User: The target is a YorD domain-containing protein from bacteriophage SP-beta, possibly just one domain of it, and the binder is a nanobody.

Target: MNKALAIKQLYPNAELGKDYSVRDDGEGQFIDKWSLDDPMPSDEALAAAWQEYLKLNNEKPMSQVDTQLLLIGEQLAQEKIARQQSDRMNAMLGQQIAEMKIEILQLKGGVTDES

Starting nanobody: QWQLVESGGGLVQAGGSLRLSCTASGFTFSDHAMGWYRQTAGNEREWVAFIYIGGITQYADSVKGRFTISRDNAKNTVYLQMNSLKPEDTAVYYCATRDPYSSPGNYYWGQGTPVTVSS

In silico complex, binder last:
């Protein structure tokens, strides 16, 4: 559950950072600022608002699988960049190894049987 | 002009029930969260119950399980069903709403409806 979006569902005209704020100190999200004169929403009201948000957007809730796919996609993009750099290094090393293999075989007086 | 008019208050014995109504005019009722508040003499107004635009409700601990807030957007009306009434529920009851387009402190109030719960 995203508490900031749940509050926005209850208060469409409220502004995050001005009218309210949500913080996570490592033990879950909590409302750390509430500037409206209305009562601060309870955890029960926030949970209900989150479910209403998911229904009203005419979209199925983003499943744990869909969220994991998005995170995996971001990680894969970062790893693709790192892999491209590693692949360039491996290609240079592979070329050096192949050149050394040819030199060794020429010293032994034969064509490599390696294909 | 925004108006809120409460009705349904009166005298009731402890353990009894009352249903309060608040009819709104002058604004788009369905766009407003609505609240019930109460006030005893010499004290600040106390929040009692709240109903959000989508019908989500929230209650003060002192009334949970005894009071029910509801709304009928077609009639521009919010209700407070009060069951298992106690003498400490004696107060003037107000409905109220915040203007979502102005500063956070702009609240509009009805004139109130008195409720007396005798022991």

Where is the site?

Expert: It spans helix residues around target Leu10 and Ala45 and nearby loops, including Leu36 to Ser42. Numbering is sequential along each chain, with no antibody scheme. The nanobody approaches mainly through CDR2 and CDR3. All structures and outcomes here are computed, and none is backed by experiment.

User: Is predicted binding stronger or weaker with the binder mutation alanine 33 to asparagine?

Expert: Stronger. Ala33, in CDR1, has no steady contact with the target, whereas Asn33 hydrogen-bonds to the backbone of target Leu10. The amide probably helps by reaching a polar group that a methyl cannot satisfy. This variant becomes the incumbent, the best design so far and the base for further mutations.

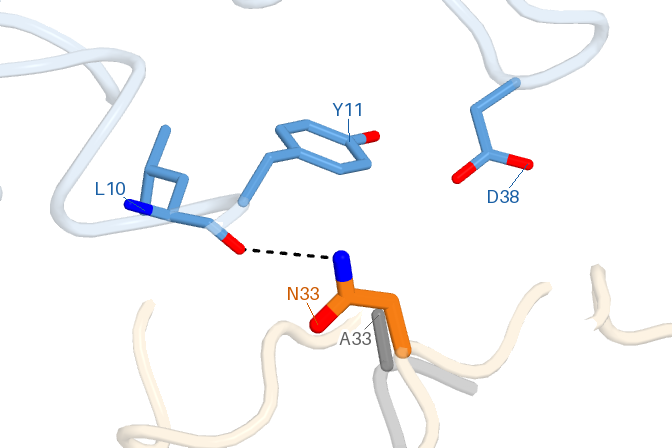
Alanine 33 to asparagine, with the old side chain gray, the new one orange, and target Leu10, Tyr11 and Asp38 blue. Only one of the repeated predictions is pictured each time, with dashes for its possible hydrogen bonds; the discussion ignores those that don't recur across predictions.

User: Does phenylalanine 50 to arginine, with glutamine 58 to tyrosine, leave predicted affinity intact?

Expert: No, it drops sharply, and no reliable pose emerges. In the incumbent's CDR2, Phe50 rests on target Asp38 and Pro39, while Gln58 hydrogen-bonds to the backbone of target Met40 and Ser42. Losing either the flat ring or those bonds could be responsible.

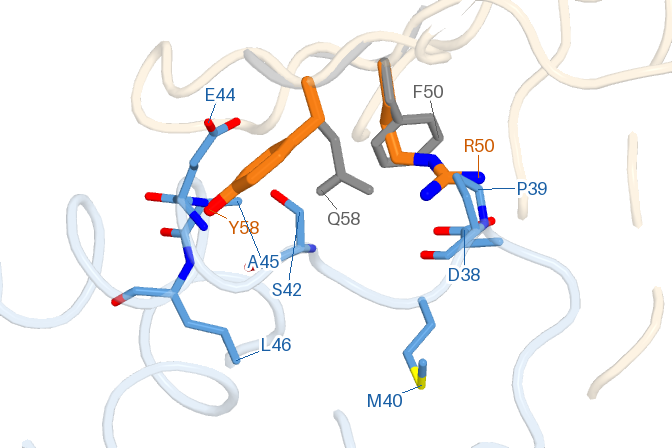
Phenylalanine 50 to arginine and glutamine 58 to tyrosine, laid onto the earlier pose near target Asp38, Pro39, Met40 and Ser42.

User: Do the predictions advise against asparagine 33 to tyrosine plus arginine 98 to glycine?

Expert: Yes, modelled binding falls steeply, leaving the binder's placement uncertain. Arg98, in CDR3, normally lies against target Leu36 and forms a salt bridge with target Asp38. Glycine can do neither, and the Asn33 amide disappears too, so the blame cannot be divided.

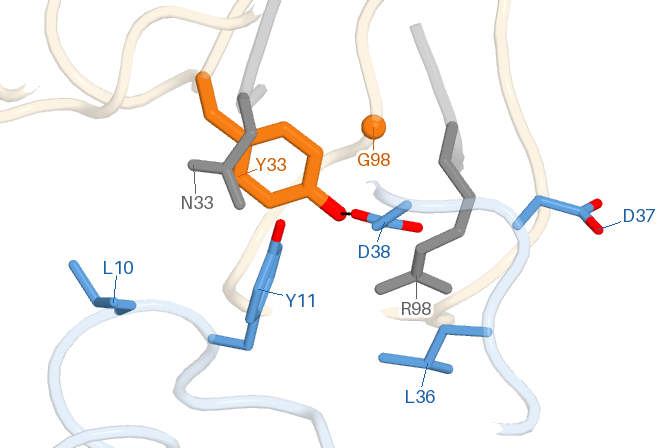
Asparagine 33 to tyrosine and arginine 98 to glycine, beside target Leu10, Leu36 and Asp38.

User: Suppose asparagine 33 to valine is present. Is a poorer binder expected?

Expert: Yes, a much poorer one, with no dependable pose. Valine's branched, nonpolar side chain cannot hydrogen-bond to the backbone of target Leu10, which suggests that similar size is no substitute for the amide.

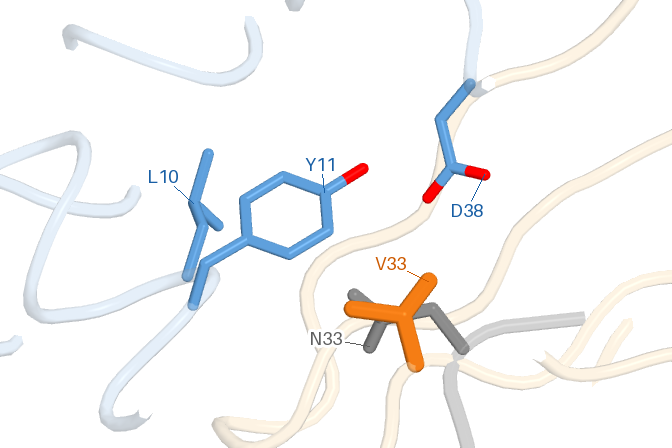
Asparagine 33 to valine, beside target Leu10, Tyr11 and Asp38.

User: Label phenylalanine 50 to tryptophan with tyrosine 107 to serine: predicted gain, loss or neutral?

Expert: A large loss, and the complex is unresolved. The incumbent's Tyr107, in CDR3, lies along target Asp37 and Asp38 and hydrogen-bonds to the latter. Serine may be too short to do so, or tryptophan may crowd target Pro39 where Phe50 fits.

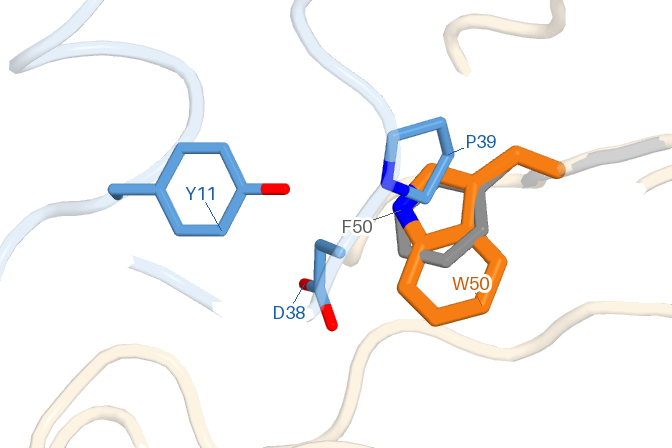
Phenylalanine 50 to tryptophan, laid onto the earlier pose near target Tyr11, Asp38 and Pro39.

User: Which word fits modelled binding for arginine 98 to phenylalanine: stronger or weaker?

Expert: Weaker, by a wide margin, with no convincing placement. Arginine offers a flexible stalk to target Leu36 and a positive tip to target Asp38. A rigid, neutral ring seems poorly suited to this acidic loop, though shape and charge change together.

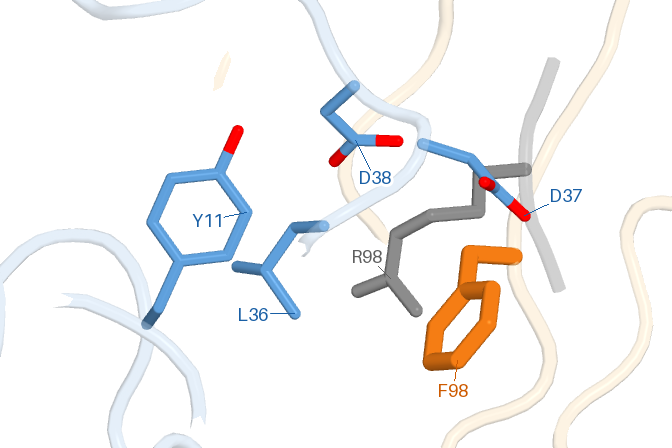
Arginine 98 to phenylalanine, beside target Leu36, Asp37 and Asp38.

User: Does computed affinity survive tyrosine 52 to leucine?

Expert: No, it falls heavily in the prediction, and the pose is in doubt. Tyr52, in CDR2, sits against target Leu10 and Tyr11. Leucine is hydrophobic too, so this patch apparently needs something more specific, such as a broad aromatic face.

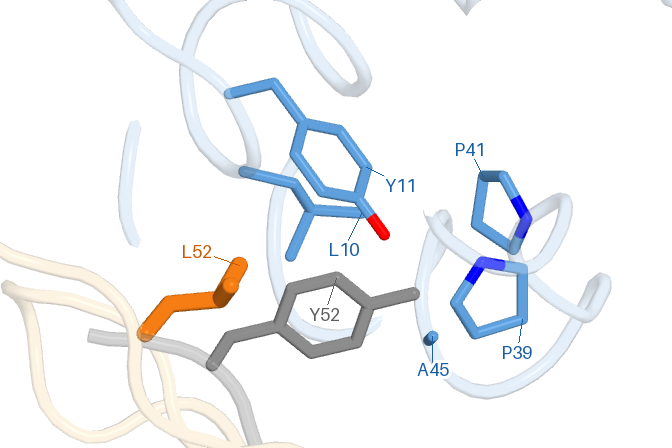
Tyrosine 52 to leucine, beside target Leu10, Tyr11 and Pro41.

User: Going by the predictions, should tyrosine 52 to asparagine be avoided?

Expert: Yes, expected binding is far weaker, without a trustworthy pose. A short polar amide presumably cannot replace the surface that the ring presents to target Leu10 and Tyr11.

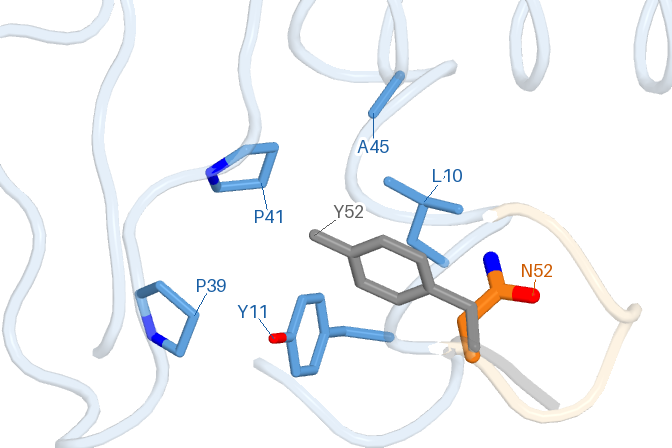
Tyrosine 52 to asparagine, laid onto the earlier pose near target Leu10, Tyr11 and Pro41.

User: Suppose glutamine 58 to valine comes with serine 103 to threonine. Is predicted binding poorer?

Expert: Yes, much poorer, and the binder has no clear placement. Valine cannot make Gln58's hydrogen bonds to the target backbone. The incumbent's Ser103, in CDR3, hydrogen-bonds to target Asp19, and threonine keeps the hydroxyl but adds a methyl that might disturb it. Either mutation could matter.

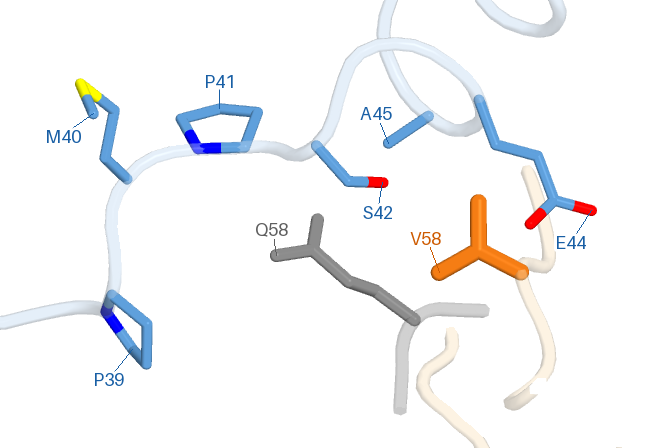
Glutamine 58 to valine, beside target Met40, Pro41 and Ser42.

User: Is asparagine 33 to glycine a computed gain, loss or neutral for binding?

Expert: A large loss, with no credible pose. Glycine removes the side chain that bonds to target Leu10 and may also loosen CDR1. Together with the valine result, this points to the value of the amide itself.

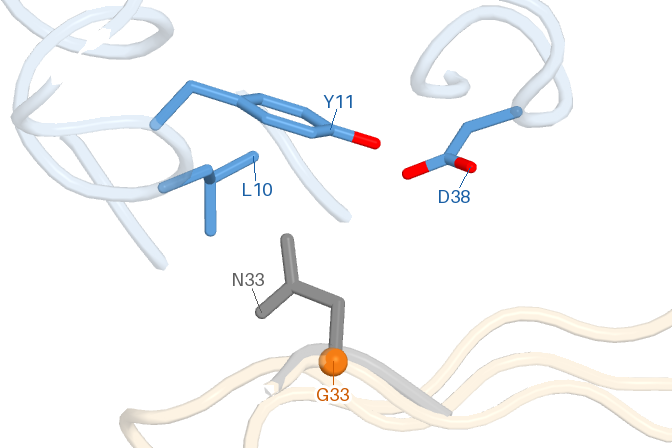
Asparagine 33 to glycine, laid onto the earlier pose near target Leu10, Tyr11 and Asp38.

User: Is expected binding stronger or weaker with asparagine 33 to glutamate and glutamine 58 to histidine?

Expert: Far weaker, and the arrangement is uncertain. Both mutations replace amides that bond to the target backbone. Charged glutamate cannot donate a hydrogen bond and might repel target Asp38, while histidine may not match glutamine's reach. Their separate effects are unknown.

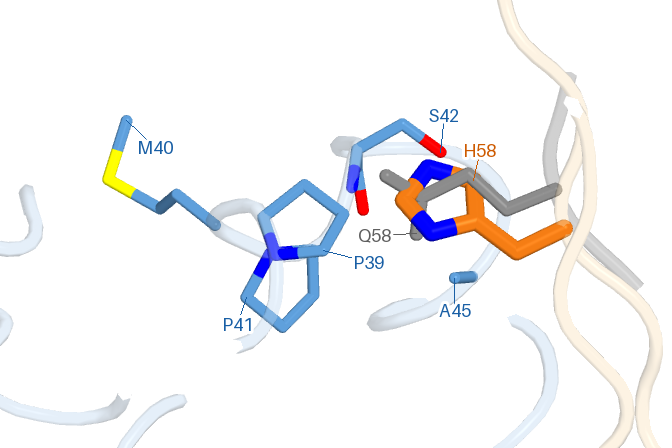
Glutamine 58 to histidine, beside target Met40, Pro41 and Ser42.

User: Does glycine 54 to isoleucine, with glutamine 58 to aspartate, leave modelled affinity intact?

Expert: Predicted affinity actually increases. In CDR2, Gly54 has no lasting contact, but Ile54 settles against target Gln9 and Leu10. Asp58 gives up glutamine's contacts with target Met40 and Pro41, keeps the bond to the Ser42 backbone, bonds to that serine's side chain and touches Ala45.

Added nonpolar surface and a carboxylate suited to serine could both help, though neither mutation is tested alone. This variant becomes the incumbent, carrying Asn33, Ile54 and Asp58.

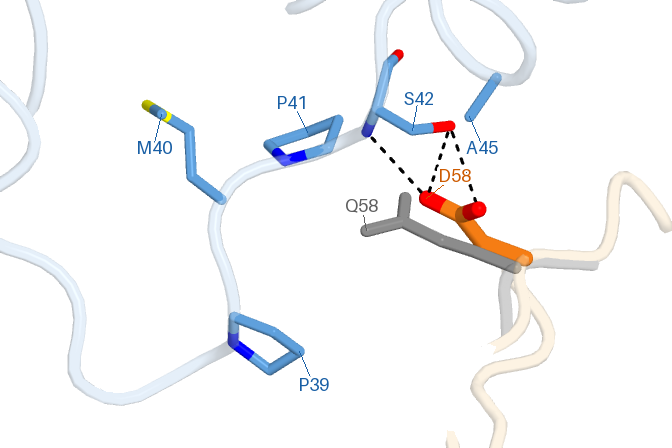
Glutamine 58 to aspartate, beside target Met40, Pro41, Ser42 and Ala45.

User: Is asparagine 33 to alanine plus isoleucine 56 to tyrosine a pair to avoid?

Expert: Yes, computed binding drops greatly, and no firm pose appears. Ile56, in CDR2, normally nestles among target Leu10, Ala45, Ala48 and Ala49. Tyrosine may be too bulky for that helical surface, but the variant also lacks Asn33's hydrogen bond.

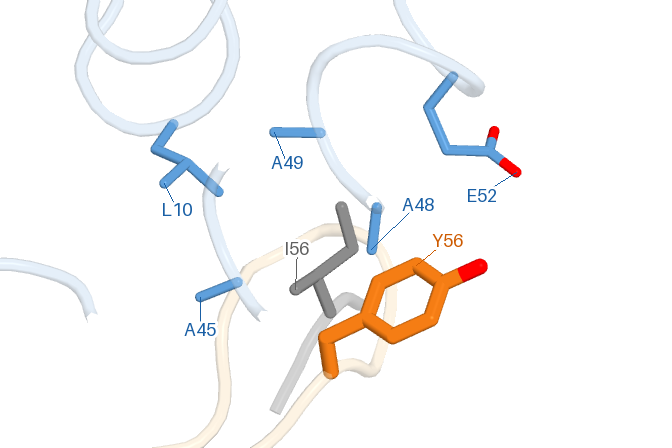
Isoleucine 56 to tyrosine, beside target Leu10, Ala45, Ala48 and Ala49.

User: Suppose phenylalanine 50 to histidine and tyrosine 52 to phenylalanine are present. Is the binder predicted to be poorer?

Expert: No, about as good as before, so the incumbent stays. His50 still covers target Asp38 and Pro39, and Phe52 still meets target Leu10 and Tyr11. Flat rings seem sufficient in this pairing, even without tyrosine's hydroxyl. The salt bridge from binder Arg98 to target Asp38 disappears with no evident net cost, so charge may not be all that arginine supplies.

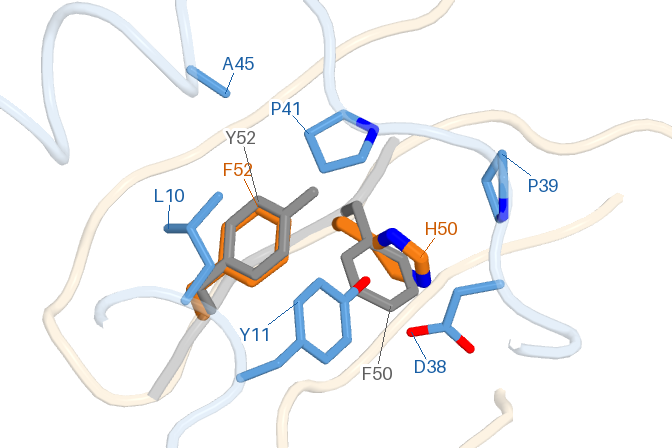
Phenylalanine 50 to histidine and tyrosine 52 to phenylalanine, beside target Leu10, Tyr11, Asp38 and Pro39.

User: How does tyrosine 52 to serine rate in predicted binding: gain, loss or neutral?

Expert: A large loss. Ser52 only grazes target Leu10 and no longer reaches Tyr11. Binder Phe50 leaves target Asp38 and Pro39 for Tyr11, and binder Ile54 loses target Gln9. The ring at 52 therefore seems to support its neighbors' contacts as well as making its own.

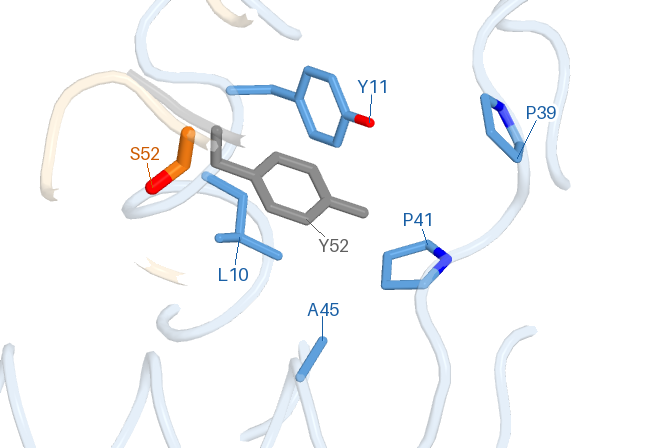
Tyrosine 52 to serine, beside target Leu10, Tyr11 and Pro39.

User: With asparagine 33 to alanine and isoleucine 53 to leucine, is computed binding stronger or weaker?

Expert: Much weaker. Ala33 loses the bond to target Leu10, and Leu53, in CDR2, fails to keep isoleucine's contact with target Pro12. Binder Ile54 also leaves target Leu10, and binder Arg98 stops resting against target Leu36 and Asp38. The interface appears to loosen broadly, although which mutation drives that is unclear.

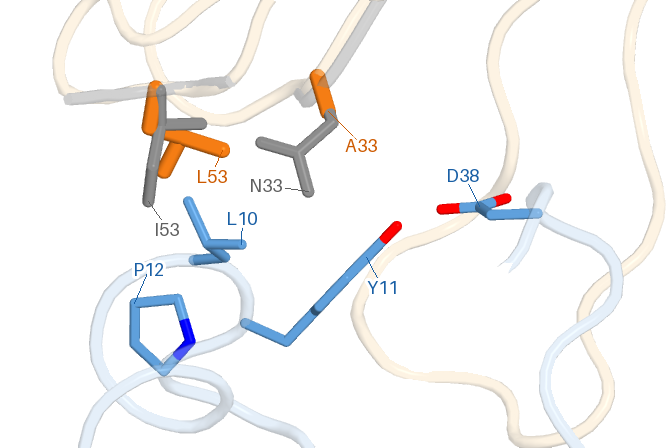
Asparagine 33 to alanine and isoleucine 53 to leucine, beside target Leu10, Tyr11 and Pro12.

User: Does tyrosine 52 to aspartate, with isoleucine 56 to methionine, preserve expected affinity?

Expert: No, it is predicted to drop sharply, with no reliable docking position. Aspartate replaces the ring beside target Leu10 and Tyr11 with a short, charged group, so the result agrees with the other nonaromatic replacements. Flexible methionine may also fit the target's alanine patch less snugly than Ile56.

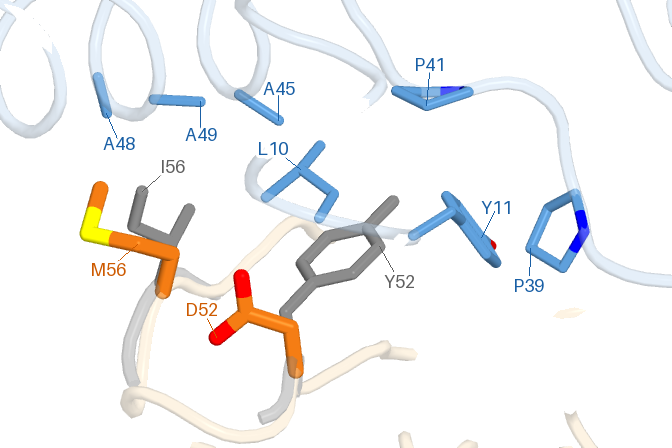
Tyrosine 52 to aspartate and isoleucine 56 to methionine, laid onto the earlier pose near target Leu10, Tyr11, Ala45 and Ala49.

User: Which design is best overall?

Expert: The incumbent carrying alanine 33 to asparagine, glycine 54 to isoleucine and glutamine 58 to aspartate. Its predicted binding is far better than the starting design's, with moderate confidence in the interface.

Final nanobody: QWQLVESGGGLVQAGGSLRLSCTASGFTFSDHNMGWYRQTAGNEREWVAFIYIIGITDYADSVKGRFTISRDNAKNTVYLQMNSLKPEDTAVYYCATRDPYSSPGNYYWGQGTPVTVSS

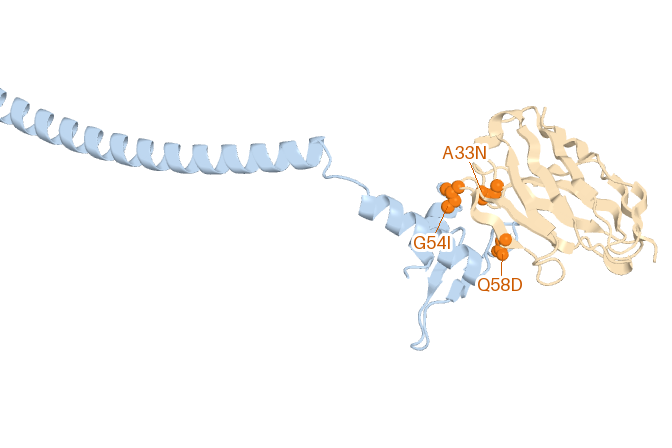
The whole final complex, with the target pale blue, the binder pale orange and the side chains that differ from the start as orange spheres.

User: What does this target want from a binder?

Expert: The predictions favor close packing around target Leu10, edged with well-placed hydrogen bonds. The clearest preferences on the binder are asparagine at 33 for the Leu10 backbone, an aromatic ring at 52, and arginine at 98 for the acidic loop.

Paired mutations give less certain support to a modest ring at binder position 50, isoleucines at 53, 54 and 56, aspartate at 58 facing target Ser42, and Ser103 and Tyr107 as partners for target aspartates. The final model also places binder Trp47 against target Pro39, binder Tyr101 against target Asn13, and binder Lys64 in a salt bridge with target Glu44, though no variant tests these.

The predictions argue against valine or glycine at 33, leucine, asparagine or serine at 52, and phenylalanine at 98. Arginine or tryptophan at 50, tyrosine or methionine at 56, and tyrosine, valine or histidine at 58 also deserve caution, although each appears only alongside another mutation.